Antibody Fv variants against the mRNA interferase YafQ

The surface this antibody covers on YafQ, an mRNA interferase from Pseudomonadota, is mostly helical, with a strand near the N terminus and a little loop alongside. It combines a patch of nonpolar side chains with several lysines and a glutamate. All the structures and binding effects described here come from a model, and none has been measured at the bench.

Target sequence: MLEIVYQSRFKKDATGYANNKKAQKIILETIALLQTGKALPKKYKAHPLTGNYIGYLECHGMPDLHLIYQRSDSAVKLYRVGSHADLF

Starting design: VH: QITLKESGPTLVKPTQTLTLTCTVSGFSAADYMFNWIRQPPGKALEWLGVIANGGFKFYNAAFMSRLTITKDNSKNQVVLTMNNMDPVDTATYYCARSVFLNDKITIDYWGQGTLVTVSS VL: DIQMTQSPSSLSASVGDRVTITCKASQDISDRLAWYQQKPGKAPKLLIYDASSLYTGVPDRFSGSGYGTDFTFTISSLQPEDIATYFCQQHDEFPLTFGQGTKLEIK

Backbone model:
Amino acid sequence: MLEIVYQSRFKKDATGYANNKKAQKIILETIALLQTGKALPKKYKAHPLTGNYIGYLECHGMPDLHLIYQRSDSAVKLYRVGSHADLF
Amino acid sequence: QITLKESGPTLVKPTQTLTLTCTVSGFSAADYMFNWIRQPPGKALEWLGVIANGGFKFYNAAFMSRLTITKDNSKNQVVLTMNNMDPVDTATYYCARSVFLNDKITIDYWGQGTLVTVSS
Amino acid sequence: DIQMTQSPSSLSASVGDRVTITCKASQDISDRLAWYQQKPGKAPKLLIYDASSLYTGVPDRFSGSGYGTDFTFTISSLQPEDIATYFCQQHDEFPLTFGQGTKLEIK
Repeated sequence: MLEIVYQSRFKKDATGYANNKKAQKIILETIALLQTGKALPKKYKAHPLTGNYIGYLECHGMPDLHLIYQRSDSAVKLYRVGSHADLF
Repeated sequence: QITLKESGPTLVKPTQTLTLTCTVSGFSAADYMFNWIRQPPGKALEWLGVIANGGFKFYNAAFMSRLTITKDNSKNQVVLTMNNMDPVDTATYYCARSVFLNDKITIDYWGQGTLVTVSS
Repeated sequence: DIQMTQSPSSLSASVGDRVTITCKASQDISDRLAWYQQKPGKAPKLLIYDASSLYTGVPDRFSGSGYGTDFTFTISSLQPEDIATYFCQQHDEFPLTFGQGTKLEIK
């Protein structure tokens, strides 16, 4: 199991979902999947980002819910979570 | 052998704080998420909350003002703290682990539960 | 929160009978429903996940079906060891919610 490292901005982003019961569950499921170090299911559409986020990966567990992260051999660093409009 | 065991007081007075400890064996707590669930006598089960790795957690809104869940992976323990207990909080309290089945989180193993009675 | 309405609340049947229990969700939960068996004084056990998938080690007389809001749990040929309370649980969103249970007895 990889170590999970939460950036302060990720924690702040996550508070925006306090009233979104479905998104909360999807965020939790996505973090747990990332921690396994296994390839994400195809529905998450995991891919590298470009431009201002070069060096980062993105996935989404439901429409318009994006997680931005970096992964090493030992850890997953969680950077952002939010809608496309909020993150891009 | 996978086991989860709840421990703590069986009798609590109104307004007191309940603390229950779930001790797990046969697997590492570090690899799983844990739920606390209760069943009042004669009523349906009520989900209280879940804790994931890294301390990420979600609580049932009905309880979130009085509820804290923590996980100590080195001790293989998950702890429920519930403030300001009331007689309506009398229930059997269960801890339960979640696993991925078809890439969805599903509860697969439960403890036997512990009855907590809240009365004067 | 998603309400799970389970029926019947109790059921008495003979060994060998086909038993059917239903669960209705207050909103579309797709296939995100599990069925549990709880024998008196014991921890609940997972039988069926994702509405119809049989959990490891569970006898094939147990089955589940449904999608959306209406779900069915079936025991094809009731055995004496099947005396238990059975309940459904949705895992589509938090809070997780449960049916009130069906107490199954053998005549």

Binder residues are marked HC for the heavy chain or LC for the light chain, and residues without a chain label belong to YafQ. Numbering runs sequentially along each chain and follows no antibody scheme. Each variant is built on the current lead and compared with it, beginning with the starting design.

HC D31Y replaces an aspartate in CDR-H1 that rests against the target's M1. The mutation is predicted to be tolerated, with binding about level, and it is not carried forward. Tyrosine meets the same methionine and finds no further partner, which suggests that neither the charge nor the ring matters much here.

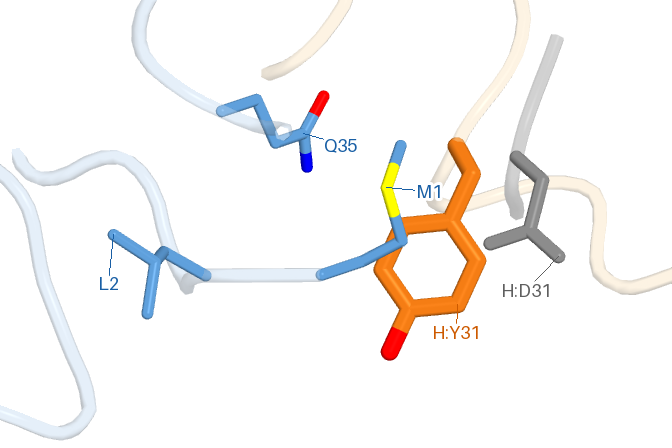
HC D31Y beside target M1, L2 and Q35, with the old side chain in gray, the new one in orange and target residues in blue. The close-ups each come from a single predicted structure, whose polar contacts are dashed; the text counts only contacts that most of the models share.

HC F100L changes a CDR-H3 phenylalanine that lies across the helical residues E29, A32 and L33. Computed binding goes up sharply, and this variant becomes the current lead. Leucine keeps A32 and L33 but leaves E29. Elsewhere, HC D103 gains contact with L33 and LC P95 parts from K21. A smaller nonpolar side chain probably fits this part of the helix better, covering the alanine and leucine without pressing a ring against the glutamate.

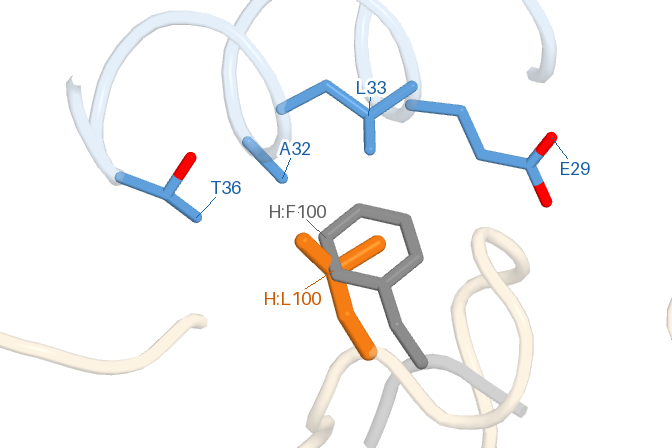
HC F100L with target E29, A32, L33 and T36.

LC F94E puts an acid in place of the CDR-L3 phenylalanine that touches Q24, K25 and L28. It is predicted to be damaging and is dropped. The glutamate only grazes those residues and K21, forming no salt bridge with either lysine, and the backbone hydrogen bond between LC H91 and K25 disappears. The likely cost is nonpolar contact given up for a charge that finds no partner.

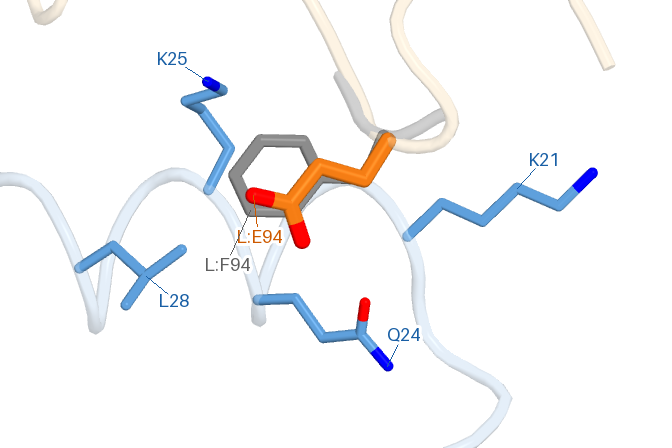
LC F94E among target K21, Q24, K25 and L28.

HC D103M exchanges a CDR-H3 aspartate, in contact with L33 and the loop residue P41, for methionine. Computed binding goes down, so the aspartate stays. Methionine touches the same residues, and LC R32 is no longer close to the like-charged K43, so the contacts do not explain the loss. One possibility is that a negative charge helps at longer range on this lysine-rich surface.

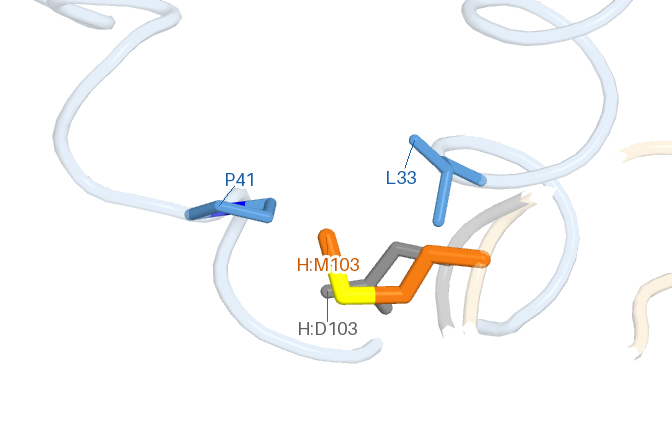
HC D103M next to target L33 and P41.

HC F58L shortens a CDR-H2 phenylalanine that sits against Q24 and L28. Predicted binding hardly moves, and the current lead is unchanged. Leucine holds Q24 but lets go of L28, while nearby HC F56 loses F10, I27 and I31. These particular contacts appear to contribute less than their nonpolar character would suggest.

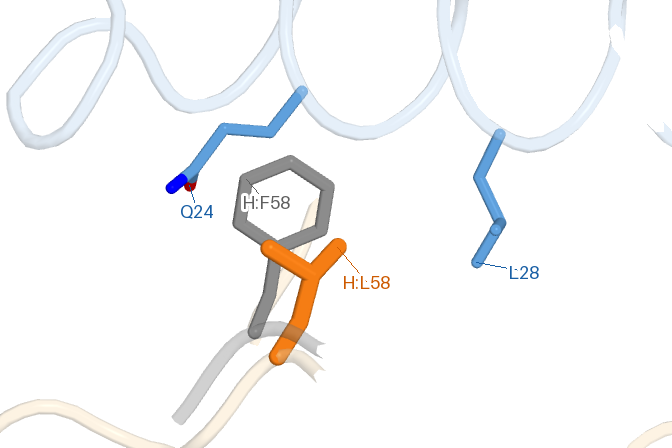
HC F58L with target Q24 and L28.

HC D103L gives the aspartate beside L33 and P41 a branched nonpolar replacement. This mutation is predicted to be damaging and is not kept. Leucine reaches only P41. HC F56 also loses I27 and I31, though it does so without penalty in HC F58L. Since methionine and leucine both fall short, the position seems to prefer aspartate's charge or compact shape, even with nonpolar neighbors.

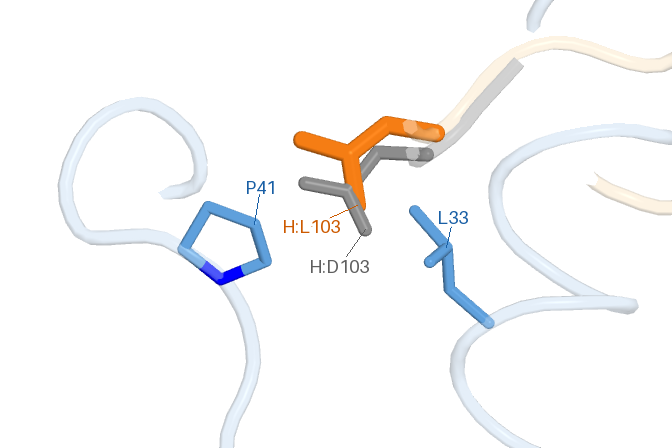
HC D103L beside target L33 and P41.

LC F94L swaps the ring that covers Q24, K25 and L28 for a smaller aliphatic group. The change is predicted to be advantageous and joins HC F100L in the current lead. Leucine retains Q24 and K25, and its backbone now forms a hydrogen bond with the backbone of K21. Its contact with L28 is lost, as is that of HC F56 with I27. Leucine may let the loop settle into this hydrogen bond while preserving nonpolar contact that glutamate cannot supply.

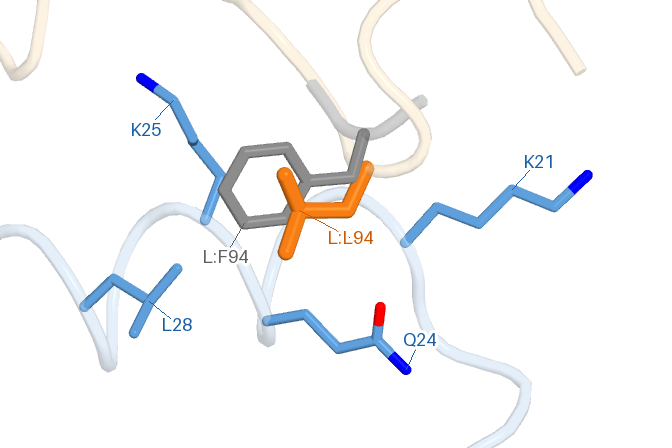
LC F94L with target K21, Q24, K25 and L28.

HC F58Y adds a hydroxyl to the ring lying against Q24 and L28. Computed binding goes down, and phenylalanine is retained. Tyrosine has the same partners and HC F56 gains L28, so the contacts offer no clear cause. Given that leucine is tolerated here, the cost may come from placing a polar group where it is partly shielded from water and has no hydrogen bond to the target.

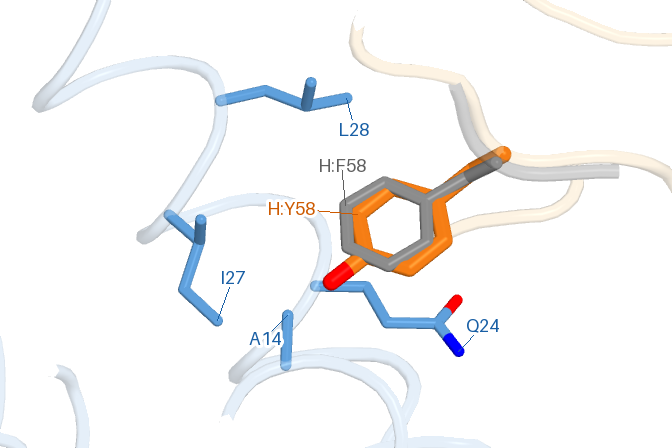
HC F58Y near target A14, Q24, I27 and L28.

HC N53P alters a CDR-H2 asparagine that touches Q35 and makes a backbone hydrogen bond with Y6 on the target's strand. With proline, computed binding goes up, and the mutation is carried into the current lead. Both interactions survive, while HC D31 gains a backbone hydrogen bond with Q35 and HC F58 reaches I27. Proline restricts the backbone, so it plausibly holds the loop in a shape that also suits the surrounding residues.

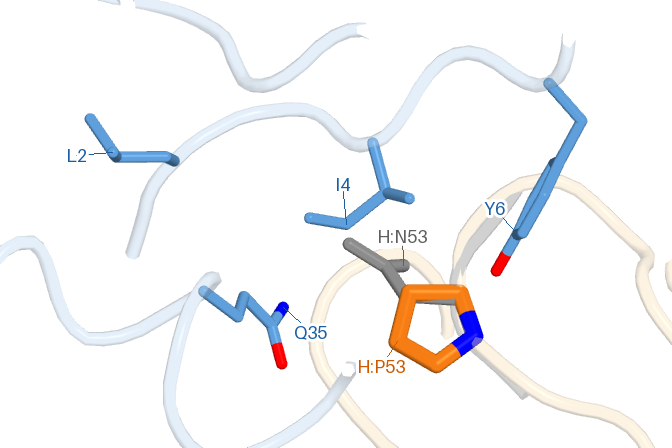
HC N53P with target L2, I4, Y6 and Q35.

LC H91Y enlarges a CDR-L3 histidine whose link to the target is a backbone hydrogen bond with K25. The variant is predicted to be tolerated but brings no clear gain, so histidine stays. Tyrosine makes the same bond, consistent with an interaction that depends little on which ring is attached.

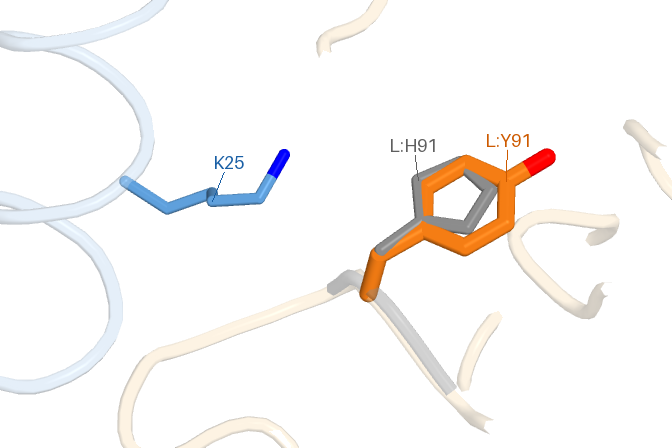
LC H91Y beside target K25.

HC F56L trims a CDR-H2 phenylalanine nestled among Y6, F10, A14, L28 and I31. Computed binding is about the same, and the current lead stands. Leucine keeps only Y6. HC P53 picks up I4, but HC M33 loses I31, HC D103 loses P41, and LC D92 no longer lies snugly against K22. The contacts do not explain why so much can be shed at so little predicted cost.

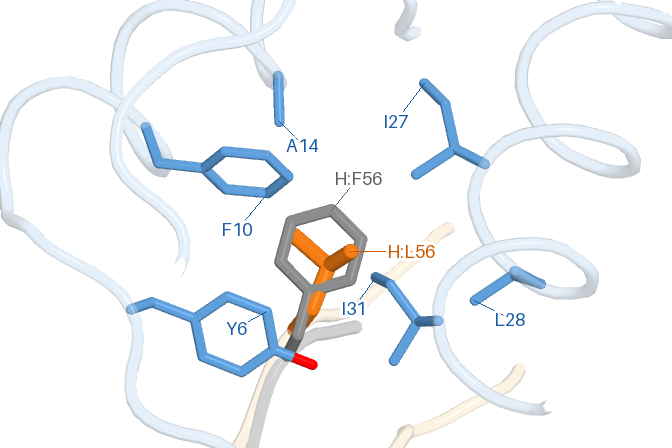
HC F56L among target Y6, F10, A14, I27, L28 and I31.

HC I105Y replaces a CDR-H3 isoleucine that contacts L28, E29 and A32 and has a backbone hydrogen bond with E29. The mutation is predicted to be damaging and is set aside. Tyrosine keeps the E29 interactions and adds both contact and a backbone hydrogen bond with K25, but it leaves L28 and A32. Covering that nonpolar part of the helix is probably worth more than the added bond.

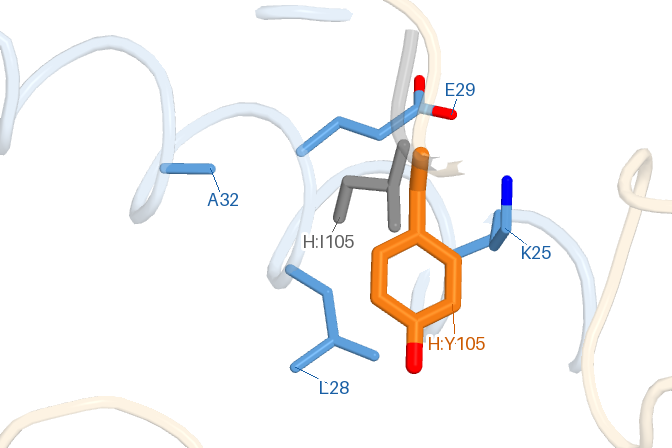
HC I105Y with target K25, L28, E29 and A32.

HC A52D introduces a charge at a CDR-H2 alanine that only brushes Y6 and L28. Computed binding goes down, and alanine remains. Aspartate rests against Y6 and hydrogen bonds to it, and HC P53 gains I4. However, HC P53 loses its own backbone bond with Y6, and HC M33 comes away from I31 and A32. The acid seems to disturb a good local fit, and it may also be costly to bury beside nonpolar residues.

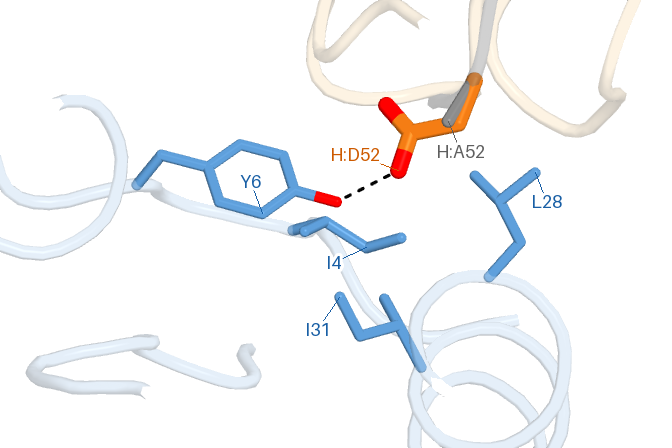
HC A52D near target I4, Y6, L28 and I31.

HC G54L adds a side chain to a CDR-H2 glycine in glancing contact with I4 and Y6. It is predicted to be severely damaging and is discarded. Leucine makes fuller contact with both strand residues, while HC P53 loses Q35, a modest change for so large an effect. The loop may need a backbone conformation that only glycine adopts easily, or it may pass too close to the strand to accommodate a side chain.

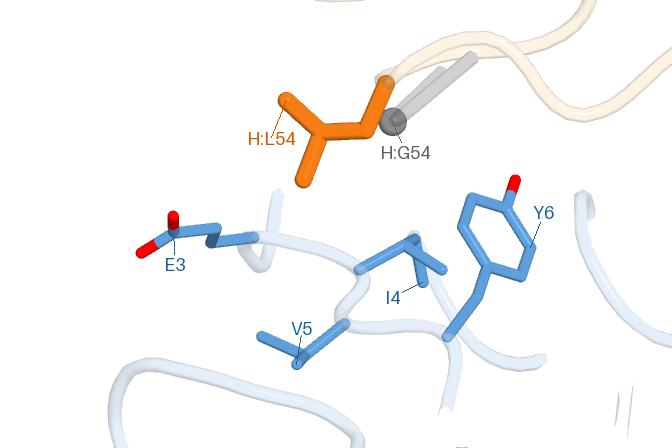
HC G54L alongside target E3, I4, V5 and Y6.

HC D31H changes the aspartate that touches M1 and, in the current lead, has a backbone hydrogen bond with Q35. Predicted binding holds steady, and the mutation is not adopted. Histidine preserves both interactions. Together with the tyrosine variant, this points to a position that accepts quite different side chains.

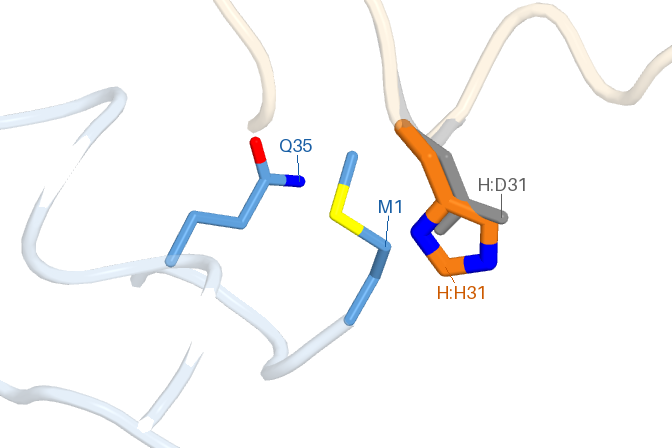
HC D31H with target M1 and Q35.

HC P53I substitutes isoleucine for the proline that meets Q35 and has a backbone hydrogen bond with Y6. Computed binding goes down, so proline is kept. Isoleucine maintains both interactions and also reaches I4 and A32. That it fares worse despite touching more supports the idea that proline's value lies in shaping the loop.

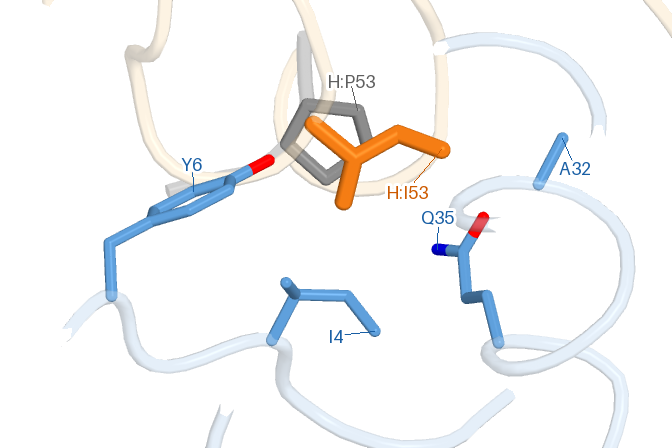
HC P53I among target I4, Y6, A32 and Q35.

HC F58I places a branched aliphatic side chain where phenylalanine now contacts Q24, I27 and L28. The mutation is predicted to be tolerated, with no real change, and the current lead stays as it is. Isoleucine keeps Q24 and L28, and HC F56 takes over I27. The results for leucine, isoleucine and tyrosine suggest that being nonpolar matters more here than being aromatic.

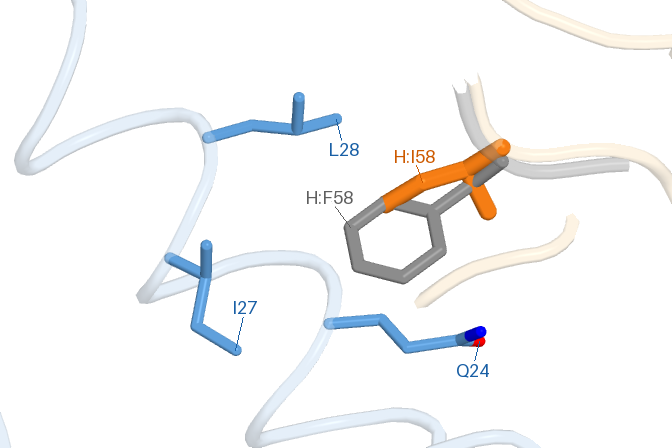
HC F58I beside target Q24, I27 and L28.

The best design overall carries HC F100L, LC F94L and HC N53P. Its computed binding is far better than that of the starting design, and its interface is predicted with confidence.

Final design: VH: QITLKESGPTLVKPTQTLTLTCTVSGFSAADYMFNWIRQPPGKALEWLGVIAPGGFKFYNAAFMSRLTITKDNSKNQVVLTMNNMDPVDTATYYCARSVLLNDKITIDYWGQGTLVTVSS VL: DIQMTQSPSSLSASVGDRVTITCKASQDISDRLAWYQQKPGKAPKLLIYDASSLYTGVPDRFSGSGYGTDFTFTISSLQPEDIATYFCQQHDELPLTFGQGTKLEIK

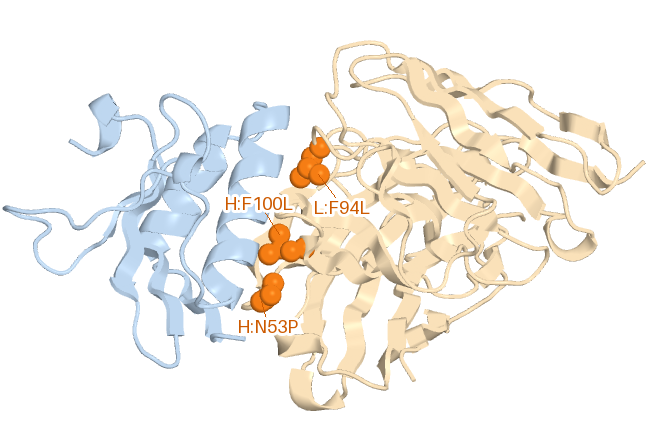
The whole final complex, with YafQ in pale blue, the binder in pale orange and the side chains that differ from the start as orange spheres.

The predictions favor a binder that covers the nonpolar helical patch at L28, I31, A32 and L33 with moderately sized nonpolar side chains. Leucine at HC 100 and isoleucine at HC 105 each do better than the aromatic alternative tested, and HC M33, which is not varied, shares the patch. HC F56 and HC F58 extend the coverage toward Y6, F10 and Q24, and either can become aliphatic on its own with little predicted effect. Beside the target's strand, the preferred CDR-H2 is compact, with alanine at HC 52, proline at HC 53 and glycine at HC 54.

Around the lysines, the predictions favor leucine at LC 94, with its backbone bond to K21. Modelled salt bridges join LC D1 to K21, LC D92 to K22 and LC R32 to E29, although their worth is untested and LC R32 also sits near K22, K25 and K43. Aspartate is preferred at HC 103, while HC 31 and LC 91 accept the replacements tried. The changes to avoid, by these predictions, are acids at HC 52 or LC 94, tyrosine at HC 58 or HC 105, nonpolar replacements at HC 103, isoleucine in place of HC P53 and, most of all, a bulky side chain at HC 54.